Designing a minibinder for bacterial ATP synthase subunit delta

The starting design is a 67-residue minibinder that lays two helices against subunit delta of bacterial ATP synthase.

Target: MANLRAAQRYAKALLDLSQENKNSHAIATDVKKVAATLKASRELRSILRSPVVKPSVKRKSLKAIFKDVDKSVSSLFDILIDNGRIAILDKVAQSFMQQYNRVNNIKVAKVTTAEALTPEMEEKLLSKVKDLTGSKVTMEKRVDPEILGGFVLRIDDTQYDASVAGKLYKLRKQFTENAEIKL

Starting design: SSPMSRVLKKYIVRLIKQAAKLLRDFKKSGGKEDKEEFLYIFKATLRAVKVLMEAVKEDEEEAAAAQ

Computed backbone of the complex, before any changes:
Amino acid sequence: MANLRAAQRYAKALLDLSQENKNSHAIATDVKKVAATLKASRELRSILRSPVVKPSVKRKSLKAIFKDVDKSVSSLFDILIDNGRIAILDKVAQSFMQQYNRVNNIKVAKVTTAEALTPEMEEKLLSKVKDLTGSKVTMEKRVDPEILGGFVLRIDDTQYDASVAGKLYKLRKQFTENAEIKL
Amino acid sequence: SSPMSRVLKKYIVRLIKQAAKLLRDFKKSGGKEDKEEFLYIFKATLRAVKVLMEAVKEDEEEAAAAQ
Repeated sequence: MANLRAAQRYAKALLDLSQENKNSHAIATDVKKVAATLKASRELRSILRSPVVKPSVKRKSLKAIFKDVDKSVSSLFDILIDNGRIAILDKVAQSFMQQYNRVNNIKVAKVTTAEALTPEMEEKLLSKVKDLTGSKVTMEKRVDPEILGGFVLRIDDTQYDASVAGKLYKLRKQFTENAEIKL
Repeated sequence: SSPMSRVLKKYIVRLIKQAAKLLRDFKKSGGKEDKEEFLYIFKATLRAVKVLMEAVKEDEEEAAAAQ
């Protein structure tokens, strides 16, 4: 709880600064890279949590890892290290993306497929999701060979499962002209 | 010799293994996964290895100079 609230405050400060500087989309691109890199690497997260690794080594590592980010993002690393909070960097990045998406009315589509999507299938799926939500959509893709053929789609809190019998999907579609009411 | 150098050497080995795993997983997908994200994370992992190797070298040089 305390780490979540702290992460929200740091993320809001970065978002407010990015809006004041009129570069929030560029900052969001940088923060998305930070979030993705830390999500993919337990080892990097462990380095940031380690009490044996000097703050100077953590600082050098983050600046080398994320060498092309905006100065405000790089300064966030310094602030978190100086405040003894660098271990929550992944949560700060996640909170920033959530707040950024909310402010810009961007829906996140989490798509799980048995095989990686082709560009053609990805475009078709994005078009369908845009039709369902009436909003801008970003896609987070995951491959899970264990699902039954087709795909599983989650838009914020609403889940669509095309890998289960089509009756349930058709029934939901019949009673909702637009899934956006429930999103 | 120092506690930090030992820990950093462990992370270096683990990060190299992670880079290899990232490459294997990308190849297994037939190059169909997000190539830009893969390249970014793969290169970021290698940059981390370089920084940690430099930190180990500096730490060991300081220890040798103190003797």

The binder's first helix runs from the target's loop at Val52 to Lys54, past Ile47 and Glu43, to Ser41. Its second helix covers the target's Lys33 to Ala40 and Val57 to Lys67. All structures and outcomes here come from prediction, and no binding has been measured. Each candidate carries mutations in the binder and is compared with the reference, the best design so far.

1. The binder's Leu15 rests on the target's Glu43 and Leu44, while its Glu37 grazes the target's Ala36. Tighter or looser binding after Leu15Val/Glu37Asp? Much looser, by prediction. The candidate finds no dependable placement on the target. Both side chains are shorter, and valine may fail to reach the surface that leucine covers.

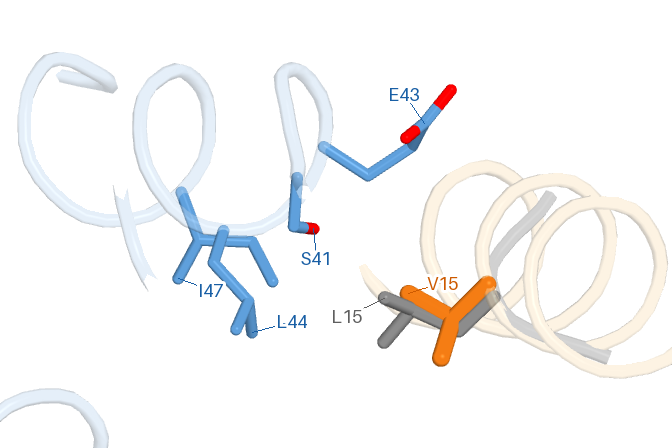
Leu15Val, overlaid on the reference pose, near the target's Glu43, Leu44 and Ile47, with the old side chain gray, the new one orange and target residues blue. In every panel, a dashed line is a polar contact in that particular model; the discussion ignores those that don't recur across predictions.

2. The binder's Leu8 touches the target's Val53, and its Gln18 hydrogen-bonds to the target's Ser41. Might Leu8Phe/Gln18Phe be expected to bind more poorly? Yes, far poorer binding is expected. Phe8 meets the target's Val57 instead, and Phe18 lies against the target's Ala40, Ser41 and Glu43 without a hydrogen bond. The binder's Tyr11 gains a bond to the target's Ser46, but its Met4 loses the target's Val52, Val53 and Val57, suggesting that the rings unseat the first helix.

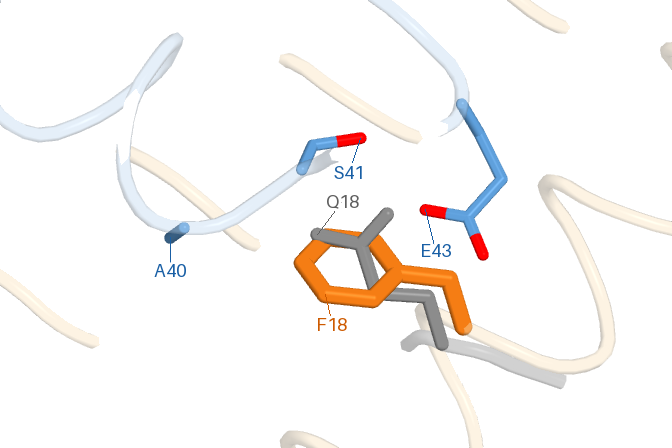
Gln18Phe beside the target's Ala40, Ser41 and Glu43.

3. The binder's Met4 covers the target's Val52, Val53, Lys54 and Val57, its Arg14 leans on the target's Glu43, and its Ala44 just reaches the target's Thr37 and Ile65. How does Met4Pro/Arg14Lys/Ala44Lys alter recognition of the target? Predicted recognition worsens sharply, and no clear binding position emerges. Proline lacks methionine's nonpolar reach, and a lysine at 44 may be too long for its space.

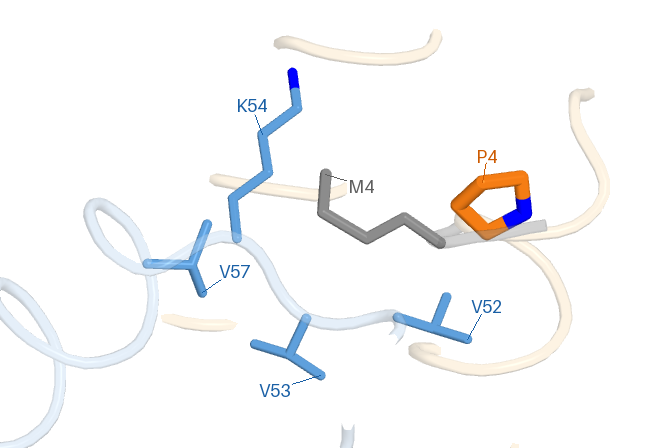
Met4Pro, overlaid on the reference pose, with the target's Val52, Val53, Lys54 and Val57.

4. The binder's Arg47 hydrogen-bonds to the backbone of the target's Ala64 and Ile65, close to the like-charged Lys67. Its Glu58 brushes the target's Lys60. Would Arg47Ile/Glu58Asp tighten or loosen the grip? Loosen it greatly, the prediction says, leaving the docking uncertain. Isoleucine removes a possible repulsion, but its side chain cannot donate hydrogen bonds, which may matter more.

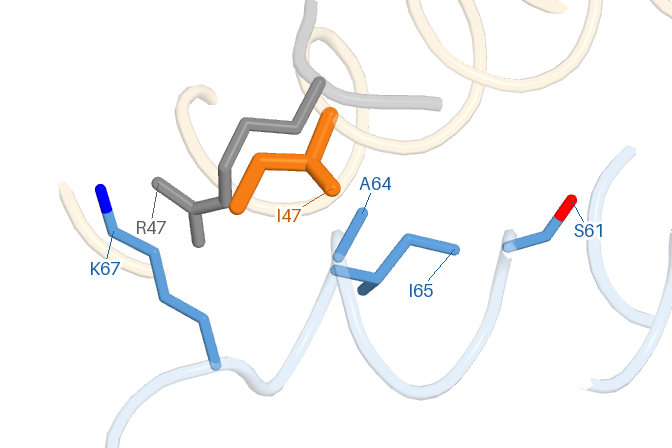
Arg47Ile, overlaid on the reference pose, near the target's Ala64, Ile65 and Lys67.

5. The binder's Tyr11 lies over the target's Ser46 and Ile47, bonding to the Ser46 backbone, and its Arg14 meets the target's Glu43. Does Tyr11Met/Arg14Glu bind more tightly or more loosely than the reference? Far more loosely, as modelled, with no convincing arrangement of the pair. Losing the flat ring and putting a negative charge beside the target's Glu43 are both plausible causes.

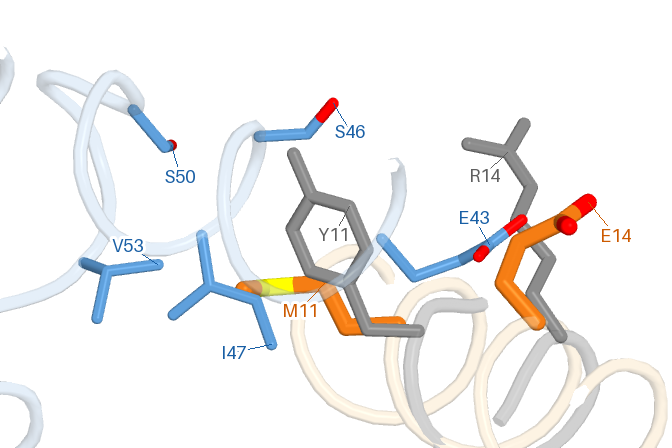
Tyr11Met/Arg14Glu, overlaid on the reference pose, with the target's Glu43, Ser46 and Ile47.

6. The binder's Tyr11 and Gln18 hydrogen-bond to the target's Ser46 backbone and Ser41, respectively. Tighter or looser binding after Tyr11Phe/Gln18Asn? Tighter, by prediction, and this candidate becomes the reference. Phe11 gives up the hydrogen bond but keeps the target's Ser46 and Ile47 and adds Ser50. Asn18 bonds to the backbone of the target's Ala40. The ring may settle better without its hydroxyl, although the gain could come from either mutation.

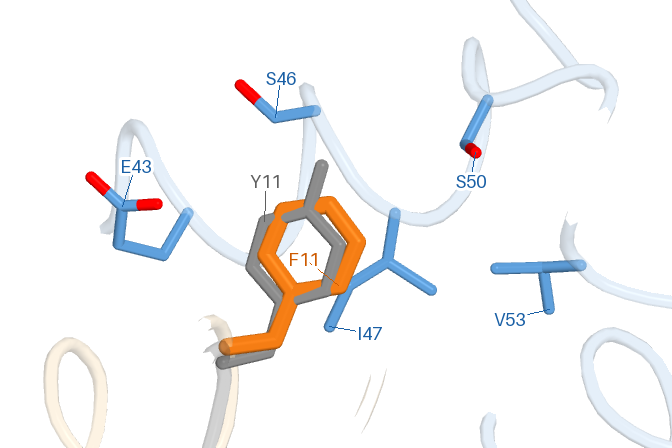
Tyr11Phe against the target's Ser46, Ile47 and Ser50.

7. The binder's Leu8 contacts the target's Val53, and its Ile41 sits on the target's Ala36, Thr37 and Ala40. Might Leu8Glu/Ile41Val be expected to bind more poorly? Yes, much more poorly; the model cannot place it reliably. Glutamate brings charge to a nonpolar contact and valine trims another, so both patches probably suffer.

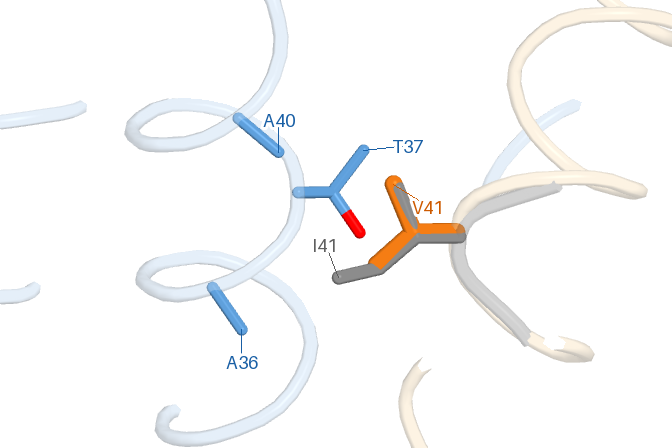
Ile41Val with the target's Ala36, Thr37 and Ala40.

8. The binder's loop residue Lys32 has no lasting partner, its Ala44 skims the target's Thr37 and Ile65, and its Val51 presses on the target's Lys60 and Ser61. How does Lys32Gly/Ala44Arg/Val51Ala alter recognition? Computed recognition is far worse, and the binder's position becomes doubtful. Arginine could crowd position 44, while alanine could leave a gap at 51.

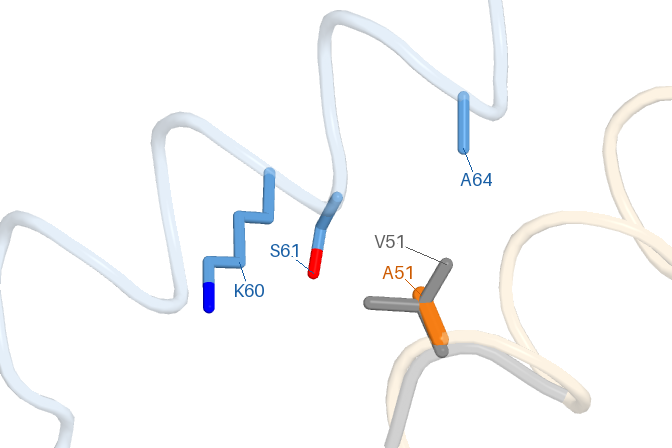
Val51Ala, overlaid on the reference pose, near the target's Lys60, Ser61 and Ala64.

9. The binder's Phe11 spans the target's Ser46, Ile47 and Ser50, and its Ala44 lightly meets the target's Thr37 and Ile65. Would Phe11Tyr/Ala44Gln tighten or loosen the grip? It is predicted to loosen it considerably. Tyr11 loses the target's Ser50, and Gln44 fills in against the target's Thr37 and Ile65. The binder's Arg47 gains a salt bridge to the target's Asp68 but loses its bond to Ala64, and the binder's Ile41 leaves the target's Thr37. Glutamine may be displacing the second helix.

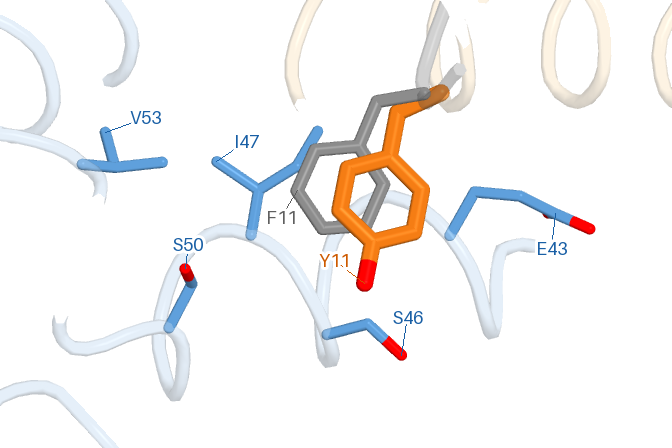
Phe11Tyr by the target's Ser46, Ile47 and Ser50.

10. The binder's Met4 rests on the target's Val52 to Lys54, and its Asn18 bonds to the target's Ala40 backbone. Does Met4Gly/Asn18Asp bind more tightly or more loosely than the reference? Much more loosely, in the model. Gly4 keeps no lasting contact. Asp18 hydrogen-bonds to the target's Ser41 and Glu43 backbone, but sits near that glutamate's negative charge. Lost packing and repulsion probably outweigh the contacts gained elsewhere.

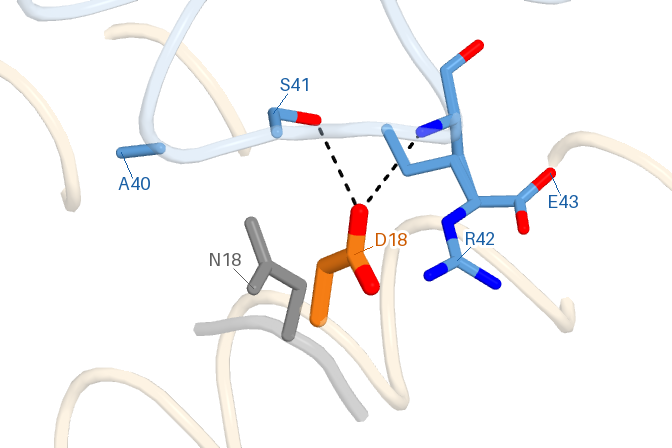
Asn18Asp among the target's Ala40, Ser41, Arg42 and Glu43.

11. The binder's Phe11 covers the target's Ser46, Ile47 and Ser50, whereas its Asp59 has no regular partner. Tighter or looser binding after Phe11Trp/Asp59Glu? Far looser is the prediction. Glu59 forms a salt bridge with the target's Lys54, and Trp11 keeps the target's Ser46 and Ile47 but loses Ser50. The larger ring may fit less well, though these contacts hardly explain so large a drop.

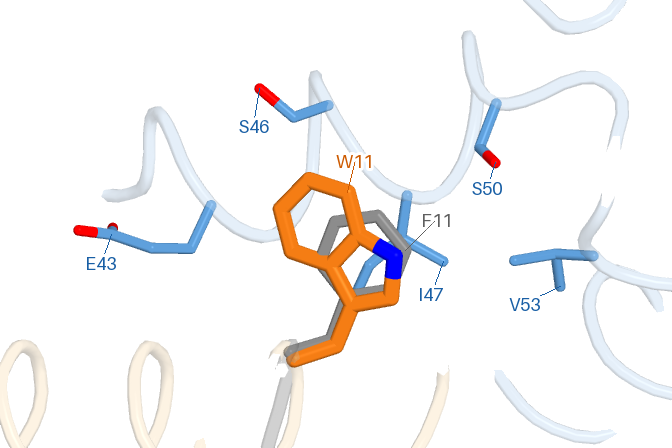
Phe11Trp with the target's Ser46, Ile47 and Ser50.

12. The binder's Phe11 lies on the target's Ser46, Ile47 and Ser50, its Leu15 on the target's Glu43 and Leu44, and its Ile41 on the target's Ala36, Thr37 and Ala40. Might Phe11Tyr/Leu15Arg/Ile41Tyr be expected to bind more poorly? Yes, far poorer binding is expected, with no settled docking. The starting design accommodates Tyr11, so the charge at 15 and the bulk at 41 are likelier causes.

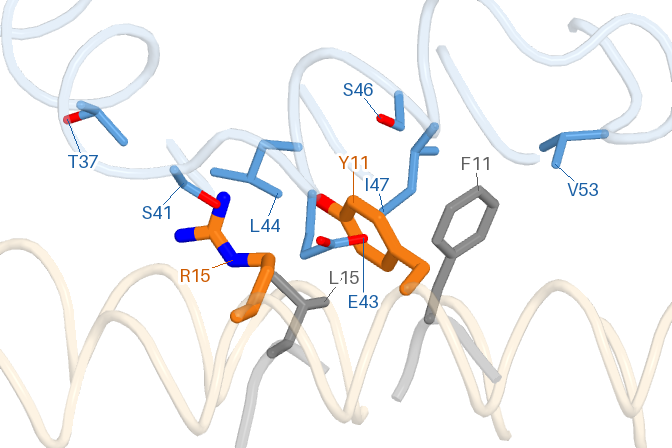
Phe11Tyr and Leu15Arg, overlaid on the reference pose, near the target's Glu43, Leu44, Ser46 and Ile47.

13. The binder's Val7 touches the target's Val52, and its Ala55 touches the target's Val57. How does Val7Leu/Ala55Tyr alter recognition? It worsens greatly in the prediction. Tyr55 stays on the target's Val57, but Leu7 only grazes the target's Ser50, Val52 and Val53. The binder's Leu8 and Phe11 lose the target's Val53 and Ser50, respectively, as though the added bulk props this end away.

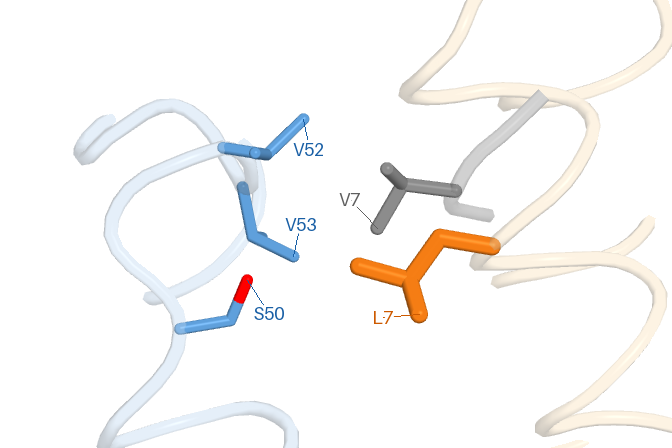
Val7Leu beside the target's Ser50, Val52 and Val53.

14. The binder's Arg14 meets the target's Glu43, its Arg47 bonds to the target's Ala64 and Ile65 backbone, and its Leu52 brushes the target's Ile47, Val57 and Ser61. Would Arg14Lys/Arg47Tyr/Leu52Ile tighten or loosen the grip? Loosen it severely, as computed, and no trustworthy complex results. Lysine preserves the charge at 14, but tyrosine probably cannot reproduce arginine's backbone bonds, and isoleucine's branching may disturb the helix.

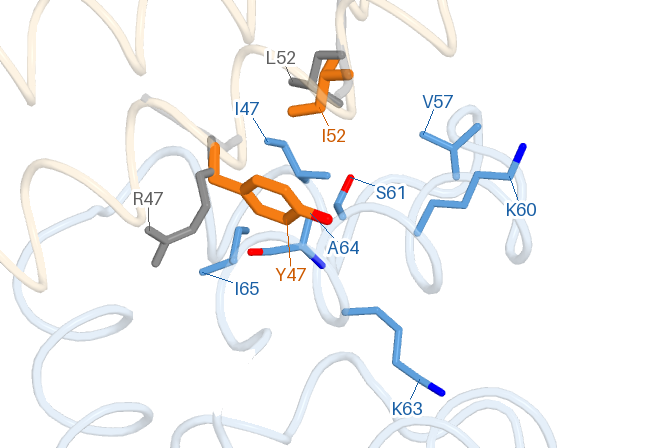
Arg47Tyr/Leu52Ile, overlaid on the reference pose, with the target's Ile47, Val57, Ser61, Ala64 and Ile65.

15. The binder's Glu37 rests on the target's Ala36, its Ile41 on the target's Ala36, Thr37 and Ala40, and its Ala55 on the target's Val57. Does Glu37Leu/Ile41Ser/Ala55Met bind more tightly or more loosely than the reference? Much more loosely, by prediction. On the target, Leu37 reaches Lys32, Lys33 and Ala36, Ser41 hydrogen-bonds to Thr37, and Met55 meets Val57 and Lys60. These gains apparently cannot replace isoleucine's packing, and the binder's Met4 and Leu8 also lose the target's Val52 and Val53, respectively.

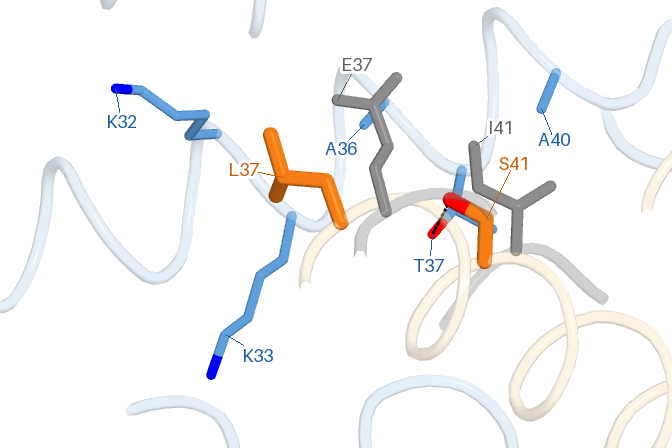
Ile41Ser and Glu37Leu against the target's Lys32, Lys33, Ala36, Thr37 and Ala40.

16. The binder's Arg14 leans on the target's Glu43, while its loop residue Glu33 and its Thr45 make no consistent contact. Tighter or looser binding after Arg14Lys/Glu33Asn/Thr45Val? Tighter, as modelled, and this becomes the reference. Lys14 keeps the target's Glu43, and Val45 grazes the target's Ser41. Asn33 settles on a target strand at Arg142 and Val143, hydrogen-bonding to the Val143 backbone, and the binder's Lys32 reaches the target's Ala116. This extra foothold may explain the gain, though no mutation is tested alone. Lys14 now seems an unlikely cause of the losses in candidates 3 and 14.

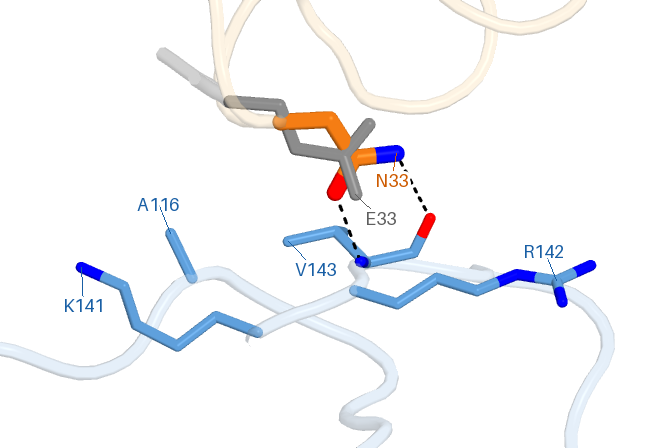
Glu33Asn near the target's Ala116, Lys141, Arg142 and Val143.

17. The binder's Ala44 skims the target's Thr37 and Ile65, its Arg47 bonds to the target's Ala64 and Ile65 backbone, and its Val51 contacts the target's Lys60 and Ser61. Might Ala44His/Arg47Ile/Val51Trp be expected to bind more poorly? Yes, far more poorly, and its placement is unresolved. Two rings probably overfill this face of the helix, while isoleucine again forfeits the backbone bonds.

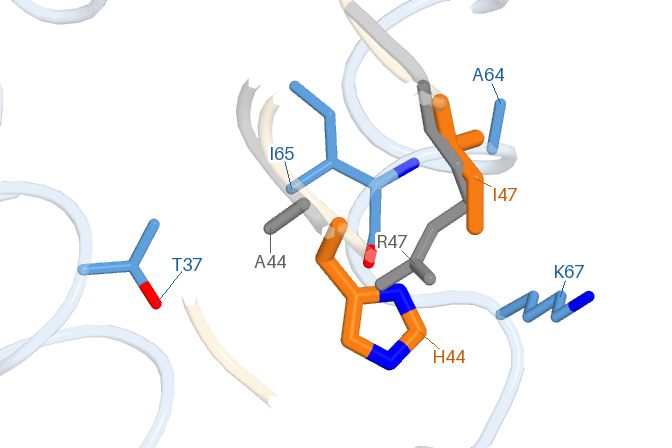
Ala44His and Arg47Ile, overlaid on the reference pose, with the target's Thr37, Ala64, Ile65 and Lys67.

The best design is candidate 16, carrying Tyr11Phe/Arg14Lys/Gln18Asn/Glu33Asn/Thr45Val. It is predicted to bind far better than the start, with a confidently modelled interface.

Final design: SSPMSRVLKKFIVKLIKNAAKLLRDFKKSGGKNDKEEFLYIFKAVLRAVKVLMEAVKEDEEEAAAAQ

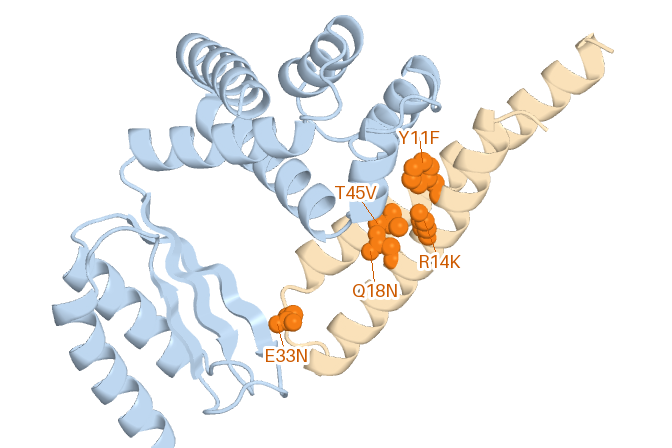
The final complex, with the target pale blue, the binder pale orange and side chains that differ from the start as orange spheres.

What does this target want from a binder? Because mutations come in groups, each positional preference is an inference. On the binder's first helix, the predictions favor nonpolar Met4, Val7 and Leu8 against the target's Val52 to Lys54, Phe11 over its Ser46, Ile47 and Ser50, and Leu15 on its Leu44 and Ile47. They favor a positive residue at binder position 14, beside the target's Glu43, and a small neutral amide at 18, bonding to the target's Ala40 and Ser41.

On the second helix, they favor Ile41 on the target's Ala36 to Ala40, Arg47 bonding to its Ala64 and Ile65 backbone, and compact side chains at binder positions 44, 48, 51 and 55. Between the helices, Asn33 extends the interface to the target's Val143. At the edges, the binder's Lys28 and Glu58 form salt bridges with the target's Glu146 and Lys60, respectively.

The predictions disfavor negative charge near the target's Glu43, shrinking or charging the binder's nonpolar anchors, replacing its Arg47, and adding bulk at its positions 44 and 55. A new contact does not appear to be worth much if it costs the packing already in place.